User: The target is the PKD domain-containing protein from Neomicrococcus aestuarii.
Target sequence: MTASDFQQLPIPPSTINLDTQGNTLRTAHTNIYATASVRNLNTTVLGQPVRVRAVPIEYIWNYGDGTTRRTYKSGEAVAGDPFDVQTETSHQFEETGTFPINLTTVYTGQFSVNGGPWISINGVARVDSAPESMTVWKTKRSLVAEDCIANPGAIGCNDG
Starting binder, the first parent sequence: MKVEEEDEDVSMYKDEDGNLRLEVKGKGSVRKSDFSGDNKNTLEAVFKDNDGEERILSLSLED

In silico complex, binder last:
Amino acid sequence: MTASDFQQLPIPPSTINLDTQGNTLRTAHTNIYATASVRNLNTTVLGQPVRVRAVPIEYIWNYGDGTTRRTYKSGEAVAGDPFDVQTETSHQFEETGTFPINLTTVYTGQFSVNGGPWISINGVARVDSAPESMTVWKTKRSLVAEDCIANPGAIGCNDG
Amino acid sequence: MKVEEEDEDVSMYKDEDGNLRLEVKGKGSVRKSDFSGDNKNTLEAVFKDNDGEERILSLSLED
Repeated sequence: MTASDFQQLPIPPSTINLDTQGNTLRTAHTNIYATASVRNLNTTVLGQPVRVRAVPIEYIWNYGDGTTRRTYKSGEAVAGDPFDVQTETSHQFEETGTFPINLTTVYTGQFSVNGGPWISINGVARVDSAPESMTVWKTKRSLVAEDCIANPGAIGCNDG
Repeated sequence: MKVEEEDEDVSMYKDEDGNLRLEVKGKGSVRKSDFSGDNKNTLEAVFKDNDGEERILSLSLED
């Protein structure tokens, strides 16, 4: 099985996970991680049954804000409260906006012909995940003064 | 009458029911789904804090 054959296989992508439903605050550490696994596929080459094992070895993240990153781990959910927790796959957005999150998973492979020995594939397959979307907010709080008619002495009231 | 402050102590979290909430540290929280506005780039929610004061929390996509 050639590298080209491997690269054309329907290798399942990794799944991008966002801990806060695709919302975060500007400058907060935002945990962005993937669910990834070894993939086992069956195919036929020259009339012979071939088993393929695809192993994820590298993750290429594009955060949509001009930042890309390589990781060798897919990451994981944060135990407890995930907000503003730095992880191996977390990202801080510098500006507000809505950003597309893209992931490419790099697979190495092995194949077995007709139940024979596993042979390494010379080359990798790159598989893109379904993109996710991150909305990056900033917050502002306003204090609503008490009803000045019912309580004219309240803070911020001017009877004019 | 409304007094505006920039809010420094806000976090986001997912509650036990799976709702995304914004928490103002020491004051209270409000669900993200309760935010509304005519302009999708700026949303507001009113909540009653732990001291009984009504507050407006804004989420903005603008600088």
Structures and outcomes alike are computed here; nothing has been measured in an assay. The first step makes three changes to the binder: E4S, E8P and S58T. What did the old residues do, and how does the set fare?

Reply: On strand 1, the binder's Glu4 forms a salt bridge with the target's Lys140. Ser58, on strand 6, pairs backbone to backbone with Lys140 and packs against it, while Glu8 sits in a loop without steady contact. Together the changes are predicted to be strongly deleterious, so the parent sequence stays. The model finds no trustworthy placement for the variant, so its contacts can't be read. Losing the charge pair with Lys140 may contribute, but three changes came at once.

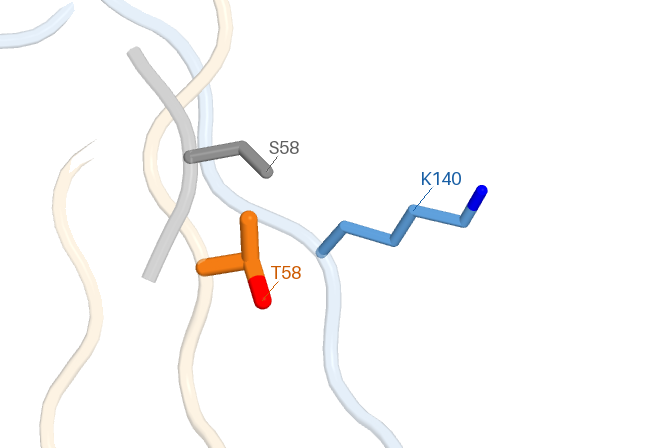
S58T, with the old side chain in gray, the new one in orange and the target's Lys140 in blue. These views use one predicted model apiece and draw its polar contacts as dashes; the text follows the consensus of the predictions, so the two can differ.

User: The next step tries M1T, L59T and L61V. What is at stake?

Reply: Mostly greasy contact. Binder Leu59 packs on the target's Trp137, and Leu61 covers Gly97, Thr135 and Trp137 while its backbone bonds to Thr96. Met1 pairs with Ala145 through its backbone and packs there. The set ranks far worse in the predictions, again without a dependable pose, and the parent sequence is kept. A likely reason is that smaller side chains, one of them polar, cover Trp137 less well.

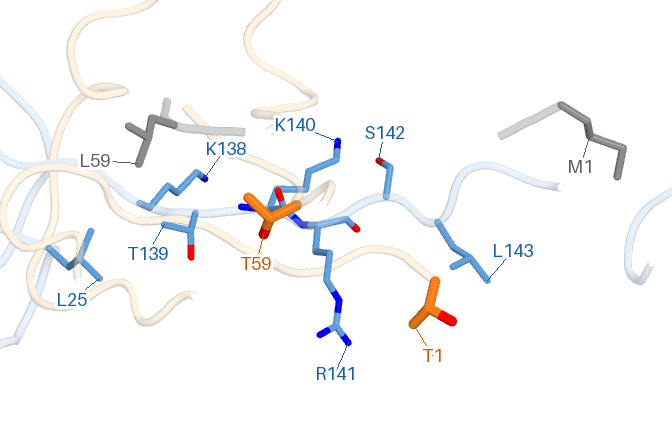
M1T and L59T, laid onto the earlier design's pose, near target residues Lys138 to Leu143.

User: Now E5Q, R55I and D63Y. Two of these remove a charge that sits near a like charge, don't they?

Reply: Yes. Binder Arg55 lies close to the target's Arg141 and also packs on Leu143; Asp63 lies close to Glu95, though its backbone bonds to Lys138. Glu5 is different: it pairs with Arg141 through its backbone and adds a salt bridge. The predicted result is a large loss, with no reliable pose, and nothing is carried forward. Gln5 has no charge to offer Arg141, which may outweigh any relief elsewhere.

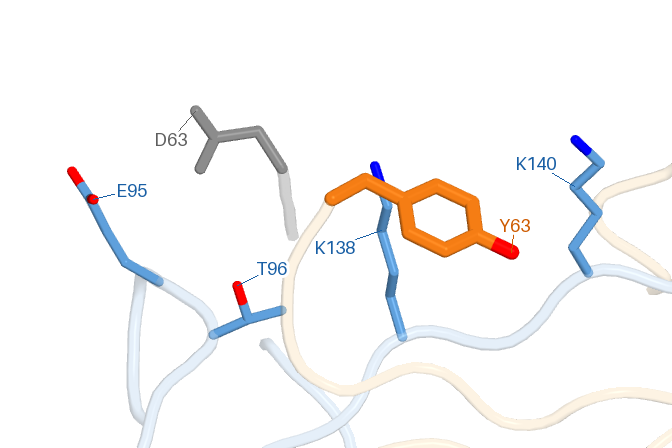
D63Y, laid onto the earlier design's pose, beside the target's Glu95, Thr96, Lys138 and Lys140.

User: What about E5F, L59Y and L61A?

Reply: These touch the same Arg141 salt bridge and the two leucines on Trp137. This step, too, is predicted to be highly deleterious, and the parent sequence stands. The variant's pose is too uncertain to read. Phe5 cannot replace the acid's charge, and Ala61 is much smaller than leucine; either could matter, and the step doesn't separate them.

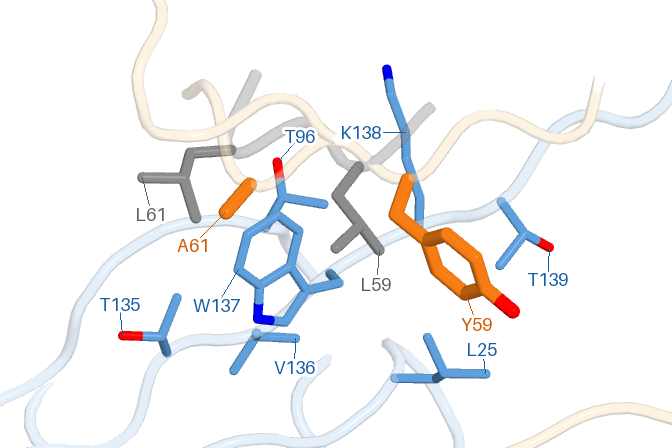
L59Y and L61A beside target residues including Thr96, Thr135 and Trp137.

User: The following step combines E4Q, K32V and I56Q.

Reply: Glu4 has its salt bridge with Lys140, and Lys32, in a loop, packs on Trp137. Ile56, on strand 6, pairs with Ser142 through its backbone and packs on Val144. Predicted binding falls a long way, so the parent sequence is unchanged. No confident placement emerges. One plausible cost is polar Gln56 facing greasy Val144.

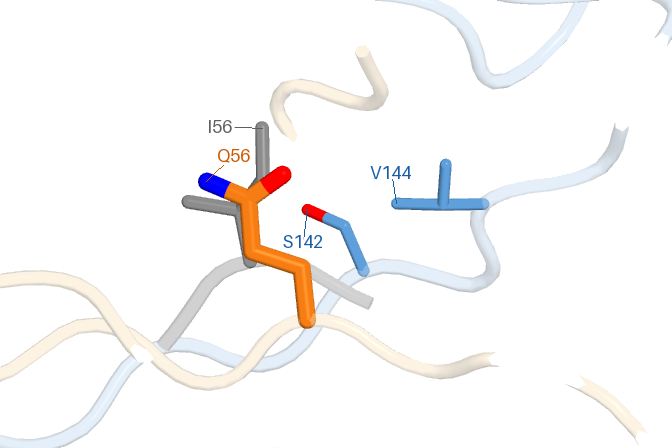
I56Q beside the target's Ser142 and Val144.

User: Next, E5D, D7Q and V24T. Is a shorter acid at position 5 enough?

Reply: In the parent sequence, Glu5 and Asp7 both form salt bridges with Arg141, and Val24, on strand 3, packs on it. The set ranks worse, and is dropped. Asp5 now only grazes Thr139 and Lys140, and Gln7 has just loose contacts. Thr24 still packs on Arg141, and Asp9 gains a salt bridge to it. Asp5 is one carbon shorter than Glu5, which may be why it loses Arg141.

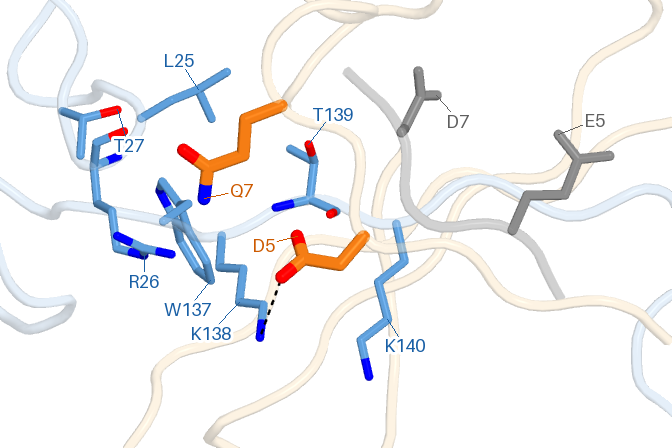
E5D and D7Q, with the old binder laid onto the new pose, near target residues Arg26, Thr139 and Lys140.

User: M12I, E54L and S60Y come next. Do larger or greasier side chains help on the strands?

Reply: Met12 covers the target's Asn23, Thr24, Leu25 and Phe83. Glu54 only brushes Leu143 and Val144, and Ser60 pairs with Lys138 through its backbone. The set is predicted to be deleterious, so the parent sequence remains. Yet the contacts look richer: Ile12 adds Thr20, Leu54 pairs with Val144 and packs on it and Ile149, and Tyr60 packs on Lys138 and Lys140. They don't explain the drop.

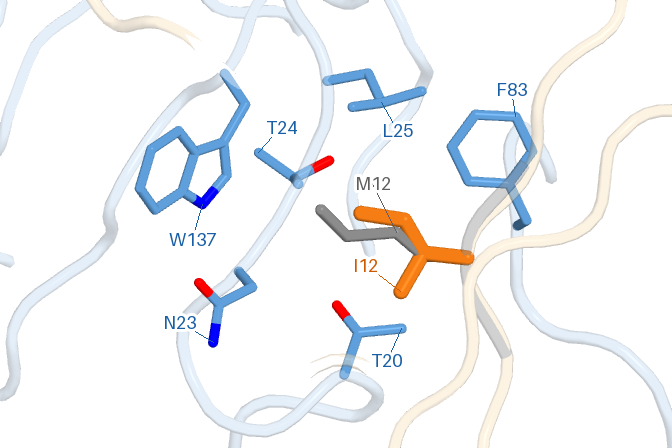
M12I beside the target's Asn23, Leu25 and Phe83.

User: Then L20M, L59Y and E62D?

Reply: Leu20, on strand 3, packs on Thr20 and Asn23 of the target. Leu59 has Trp137, and Glu62 bonds to Lys138 through its backbone. The computed outcome is much worse, and the parent sequence stays. With no dependable pose, the cause is open, though L59Y has now been in two failing sets; its polar hydroxyl may suit the leucine's place poorly.

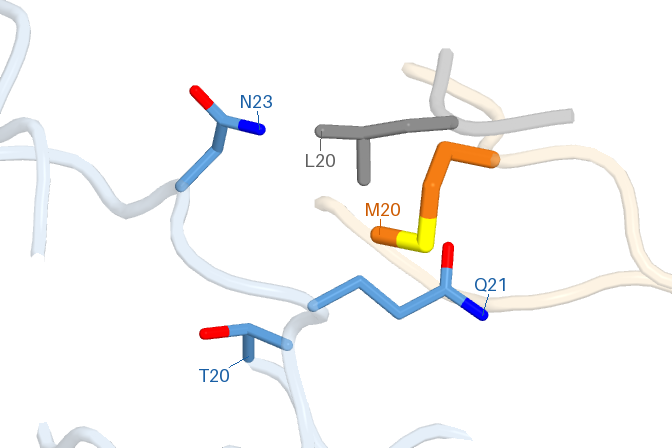
L20M beside the target's Thr20, Gln21 and Asn23.

User: How about V3I, E5F and V10T?

Reply: Val3 pairs with Leu143 through its backbone, Glu5 holds Arg141 by backbone and salt bridge, and Val10 packs on Leu25 and Thr139. This combination ranks worse in the predictions and is not kept. Phe5 keeps the backbone pairing but not the salt bridge, Ile3 loses its pairing, and Thr10 no longer packs on Leu25. Asp63 gains a salt bridge with Arg26. Losing the charge at position 5 is a likely part of the cost.

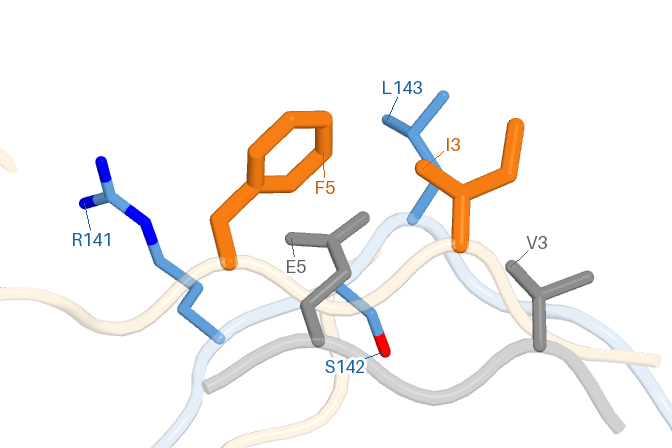
V3I and E5F beside the target's Arg141, Ser142 and Leu143.

User: Now E4S, R55N and D63N. That gives up the Glu4 salt bridge again.

Reply: It does, and it also removes Arg55 from beside Arg141 and Asp63 from beside Glu95. This set is predicted to be beneficial, and all three changes enter the new parent sequence. Asn55 hydrogen-bonds to Arg141 and packs on it. Asn63 bonds to Glu95 and Thr96, while Ser4 barely reaches Lys140. The likely gain is two like-charge clashes replaced by neutral, polar side chains, though the set can't show each one's share.

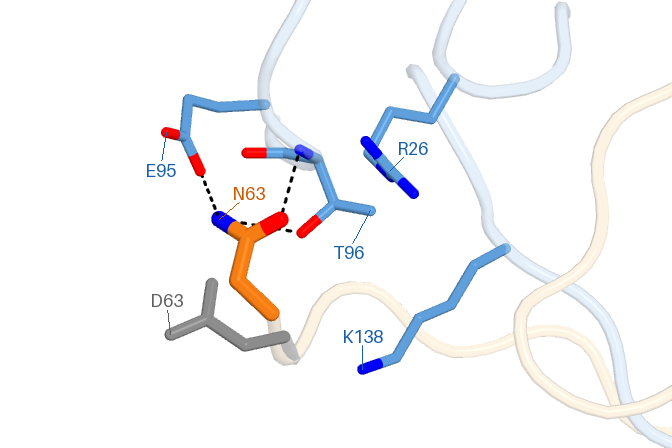
D63N beside the target's Arg26, Glu95, Thr96 and Lys138.

User: On that parent sequence, what do D9S, E54I and E62L do?

Reply: Asp9 has no steady contact. Glu54 now pairs with Val144 through its backbone and packs on it, and Glu62 keeps its backbone bond to Lys138. The set is predicted to be far worse, and the parent sequence holds. The model gives no trustworthy pose, and the earlier contacts don't say which change is to blame.

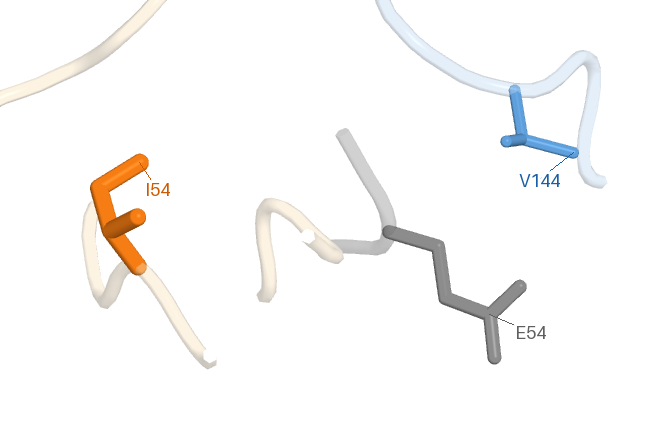
E54I, laid onto the earlier design's pose, beside the target's Val144.

User: E54I returns, this time with E8P and S58T.

Reply: Glu54 has the contacts just described, and Glu8 touches nothing steadily. Ser58 pairs with Lys140 through its backbone and adds a side-chain bond to Lys140's backbone. Here the prediction is favorable: the set ranks better, and all three changes join the parent sequence. Pro8 packs on Thr139, Lys140 and Arg141. Ile54 keeps its contacts, and Thr58 keeps only the backbone pairing. The new packing by Pro8 may help, but no change is isolated.

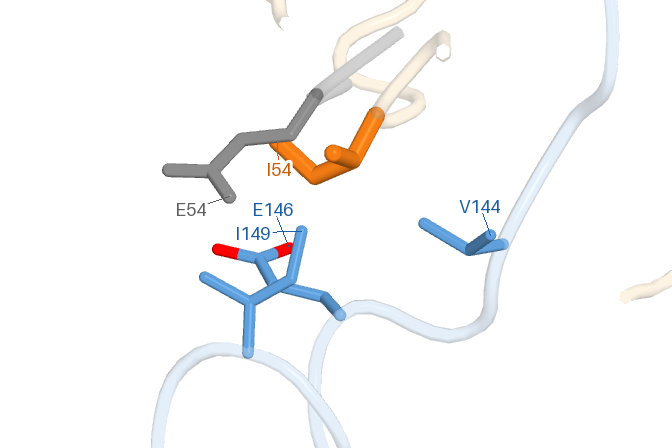
E54I beside the target's Val144, Glu146 and Ile149.

User: Next are K14I, K40P and E62L.

Reply: Lys14 and Lys40 only graze the target, at Gln21 and Trp137, and Glu62 has its backbone bond to Lys138. The step is predicted to be neutral, so the parent sequence is retained. Ile14 packs on Gln21, Pro40 still just skims Trp137, and Leu62 keeps the bond. That fits position 62 working through its backbone, which the side chain need not supply.

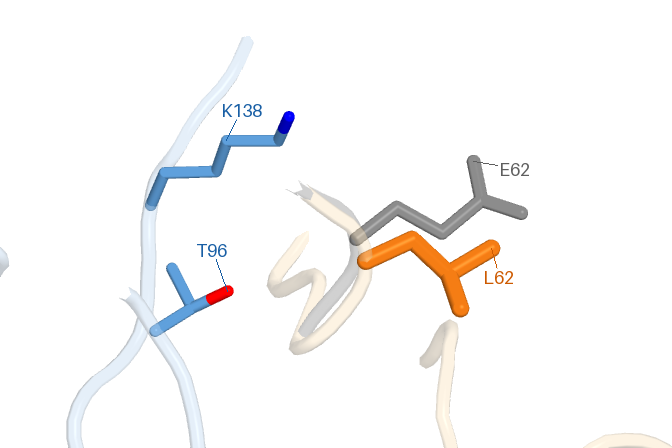
E62L beside the target's Thr96 and Lys138.

User: Now V3I, D38E and K40P.

Reply: Val3 pairs with Leu143 and packs on it; Asp38 touches nothing steadily, and Lys40 grazes Trp137. The predicted effect is heavily deleterious, leaving the parent sequence in place. Ile3 packs on Thr139 instead of pairing with Leu143, and Pro8 loses its packing. K40P was in the neutral step just before, so suspicion falls more on V3I, where an extra carbon may fit badly.

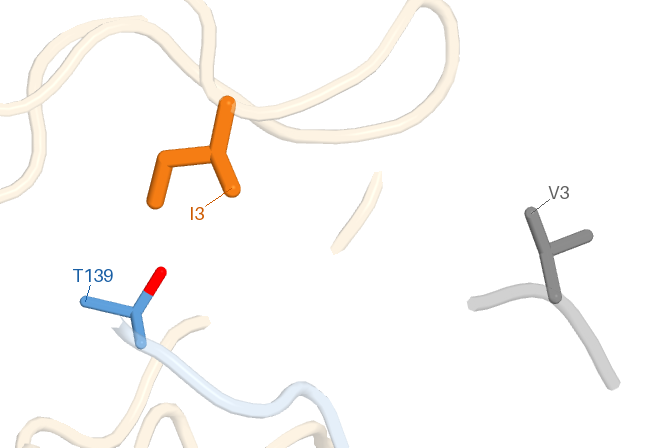
V3I, with the old binder laid onto the new pose, beside the target's Thr139.

User: Does V3I behave differently with S29T and E62L?

Reply: Val3 and Glu62 start with the same contacts as before, and Ser29 has none. This set also ranks far worse by prediction, and the parent sequence stays. There is no reliable pose to inspect. Ile3 is again a suspect for its added bulk, but S29T has not been tested apart from it.

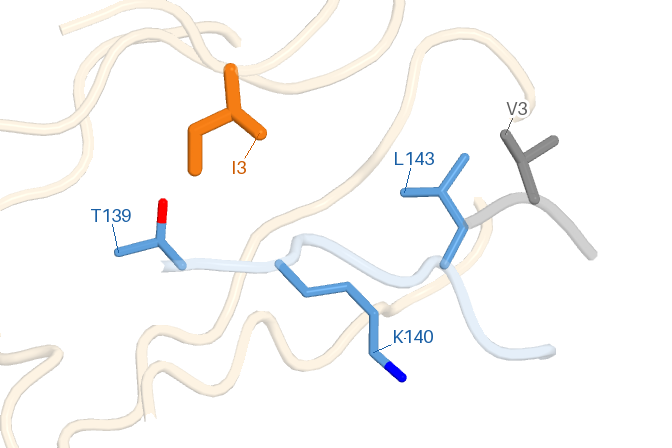
V3I, laid onto the earlier design's pose, beside the target's Thr139, Lys140 and Leu143.

User: E5D, E6I and P8D?

Reply: Glu5 holds Arg141, Glu6 packs on Lys140, and Pro8 packs on Thr139, Lys140 and Arg141. A large predicted loss follows, and none of the changes is kept. The binder shifts: Asp5 now forms a salt bridge with Arg26, Ile6 packs on Thr27 and Ala28, and Asp8 touches nothing steadily. Val3 loses its pairing with Leu143. The shorter acid at position 5 may again fail to hold Arg141.

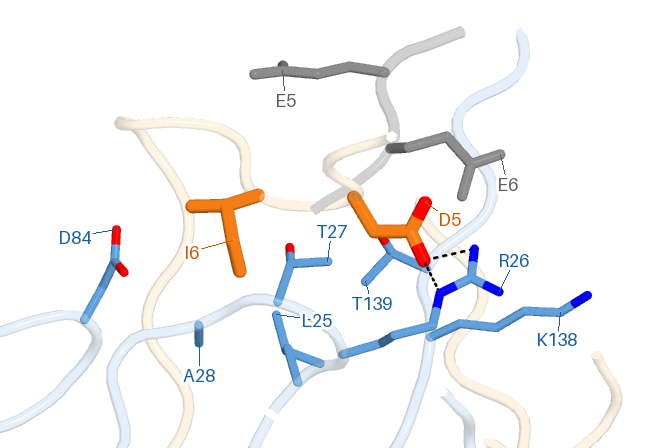
E5D and E6I, with the old binder laid onto the new pose, near target residues Arg26, Thr27 and Ala28.

User: What if charge goes into the Met12 patch, with M12R, K14D and N63Q?

Reply: Met12 packs on Thr20, Asn23, Thr24, Leu25 and Phe83. Lys14 grazes Gln21, and Asn63 packs on Glu95 and bonds to Thr96. The set is predicted to be far worse than the parent sequence, which remains. Arg12 keeps only Phe83, Asp14 lies near Asp81, and Leu20 loses its packing on Thr20 and Asn23. Gln63 keeps its Thr96 bonds but not the Glu95 packing. A charged arginine probably suits this largely greasy contact poorly.

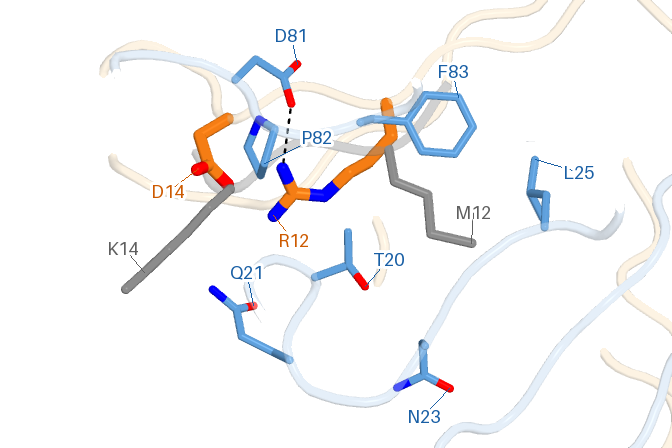
M12R and K14D beside target residues including Asn23, Leu25, Asp81 and Phe83.

User: And two lysines on strand 1: S4K and E5K, with E62D?

Reply: Ser4 skims Lys140, Arg141 and Ser142, Glu5 holds Arg141, and Glu62 has its backbone bond. Predicted binding ranks worse, so the parent sequence is kept. Neither lysine makes steady contact, and Val3 loses its pairing with Leu143, while Asp62 keeps its bond to Lys138. Positive charge facing Lys140 and Arg141 is the likely problem.

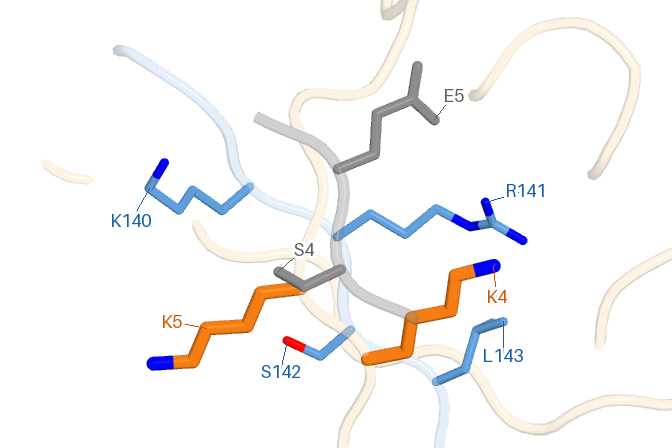
S4K and E5K beside the target's Lys140, Arg141, Ser142 and Leu143.

User: Then L20F, K27Q and K40R?

Reply: Leu20 packs on Thr20 and Asn23, Lys27 sits near like-charged Arg141, and Lys40 grazes Trp137. The step is predicted to be strongly deleterious, and the parent sequence is unchanged. The binder shifts, Phe20 barely meets Asn23, Val3 loses its pairing with Leu143, and Pro8 loses packing on Thr139 and Lys140. Phenylalanine's greater bulk may not fit where leucine did.

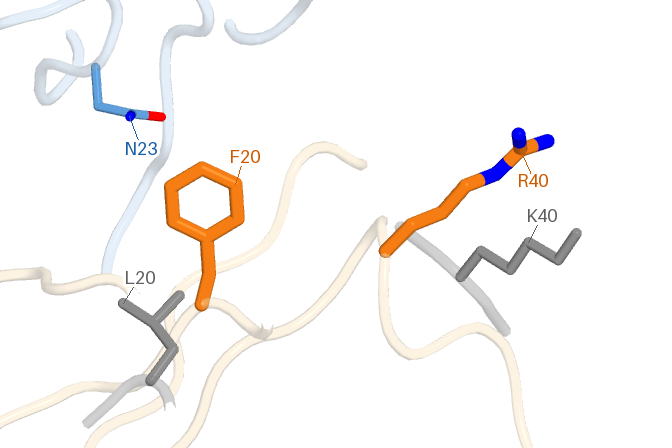
L20F and K40R, with the old binder laid onto the new pose, beside the target's Asn23.

User: Which design ends up best?

Reply: The one carrying E4S, R55N and D63N plus E8P, E54I and S58T. It is predicted to rank far better than the starting binder.
Final binder: MKVSEEDPDVSMYKDEDGNLRLEVKGKGSVRKSDFSGDNKNTLEAVFKDNDGEINILTLSLEN

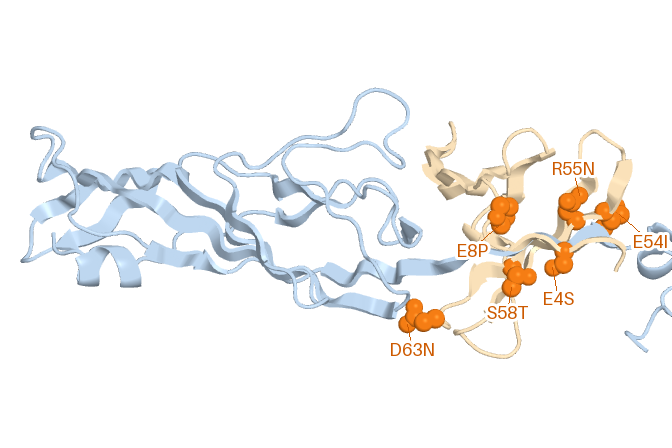
The whole final complex, target pale blue and binder pale orange, with side chains that differ from the start as orange spheres.

User: So what does this target want from a binder?

Reply: The predictions favor two binder strands, 1 and 6, pairing with the target's Lys138 to Val144. On strand 1, keep Val3 and Glu5. Every set with Ile3 ranks worse, as does every set replacing Glu5, whether with Gln, Phe, Asp or Lys. The acid suits Arg141, and lysines here look unwise.

Around Trp137, favor leucine at 59 and 61; Thr or Tyr at 59, and Val or Ala at 61, appear only in losing sets. Near Asn23, Leu25 and Phe83, keep Met12 and Leu20. Arg12 sheds most of its contacts, and even the milder swaps fall in worse-ranked sets.

Where like charges meet, neutral polar side chains look better: Asn55 by Arg141 and Asn63 by Glu95. Ile55, Tyr63 and Gln63 all sit in losing sets. Pro8 offers useful packing, whereas Asp8 makes none. Position 62 seems tolerant, since its bond comes from the backbone.

Finally, company matters. E4S, E8P and S58T fail together at the start, yet all three are in the best design, and E54I appears in both a losing and a winning set. Because changes always came in groups, these are leanings, not verdicts on single residues.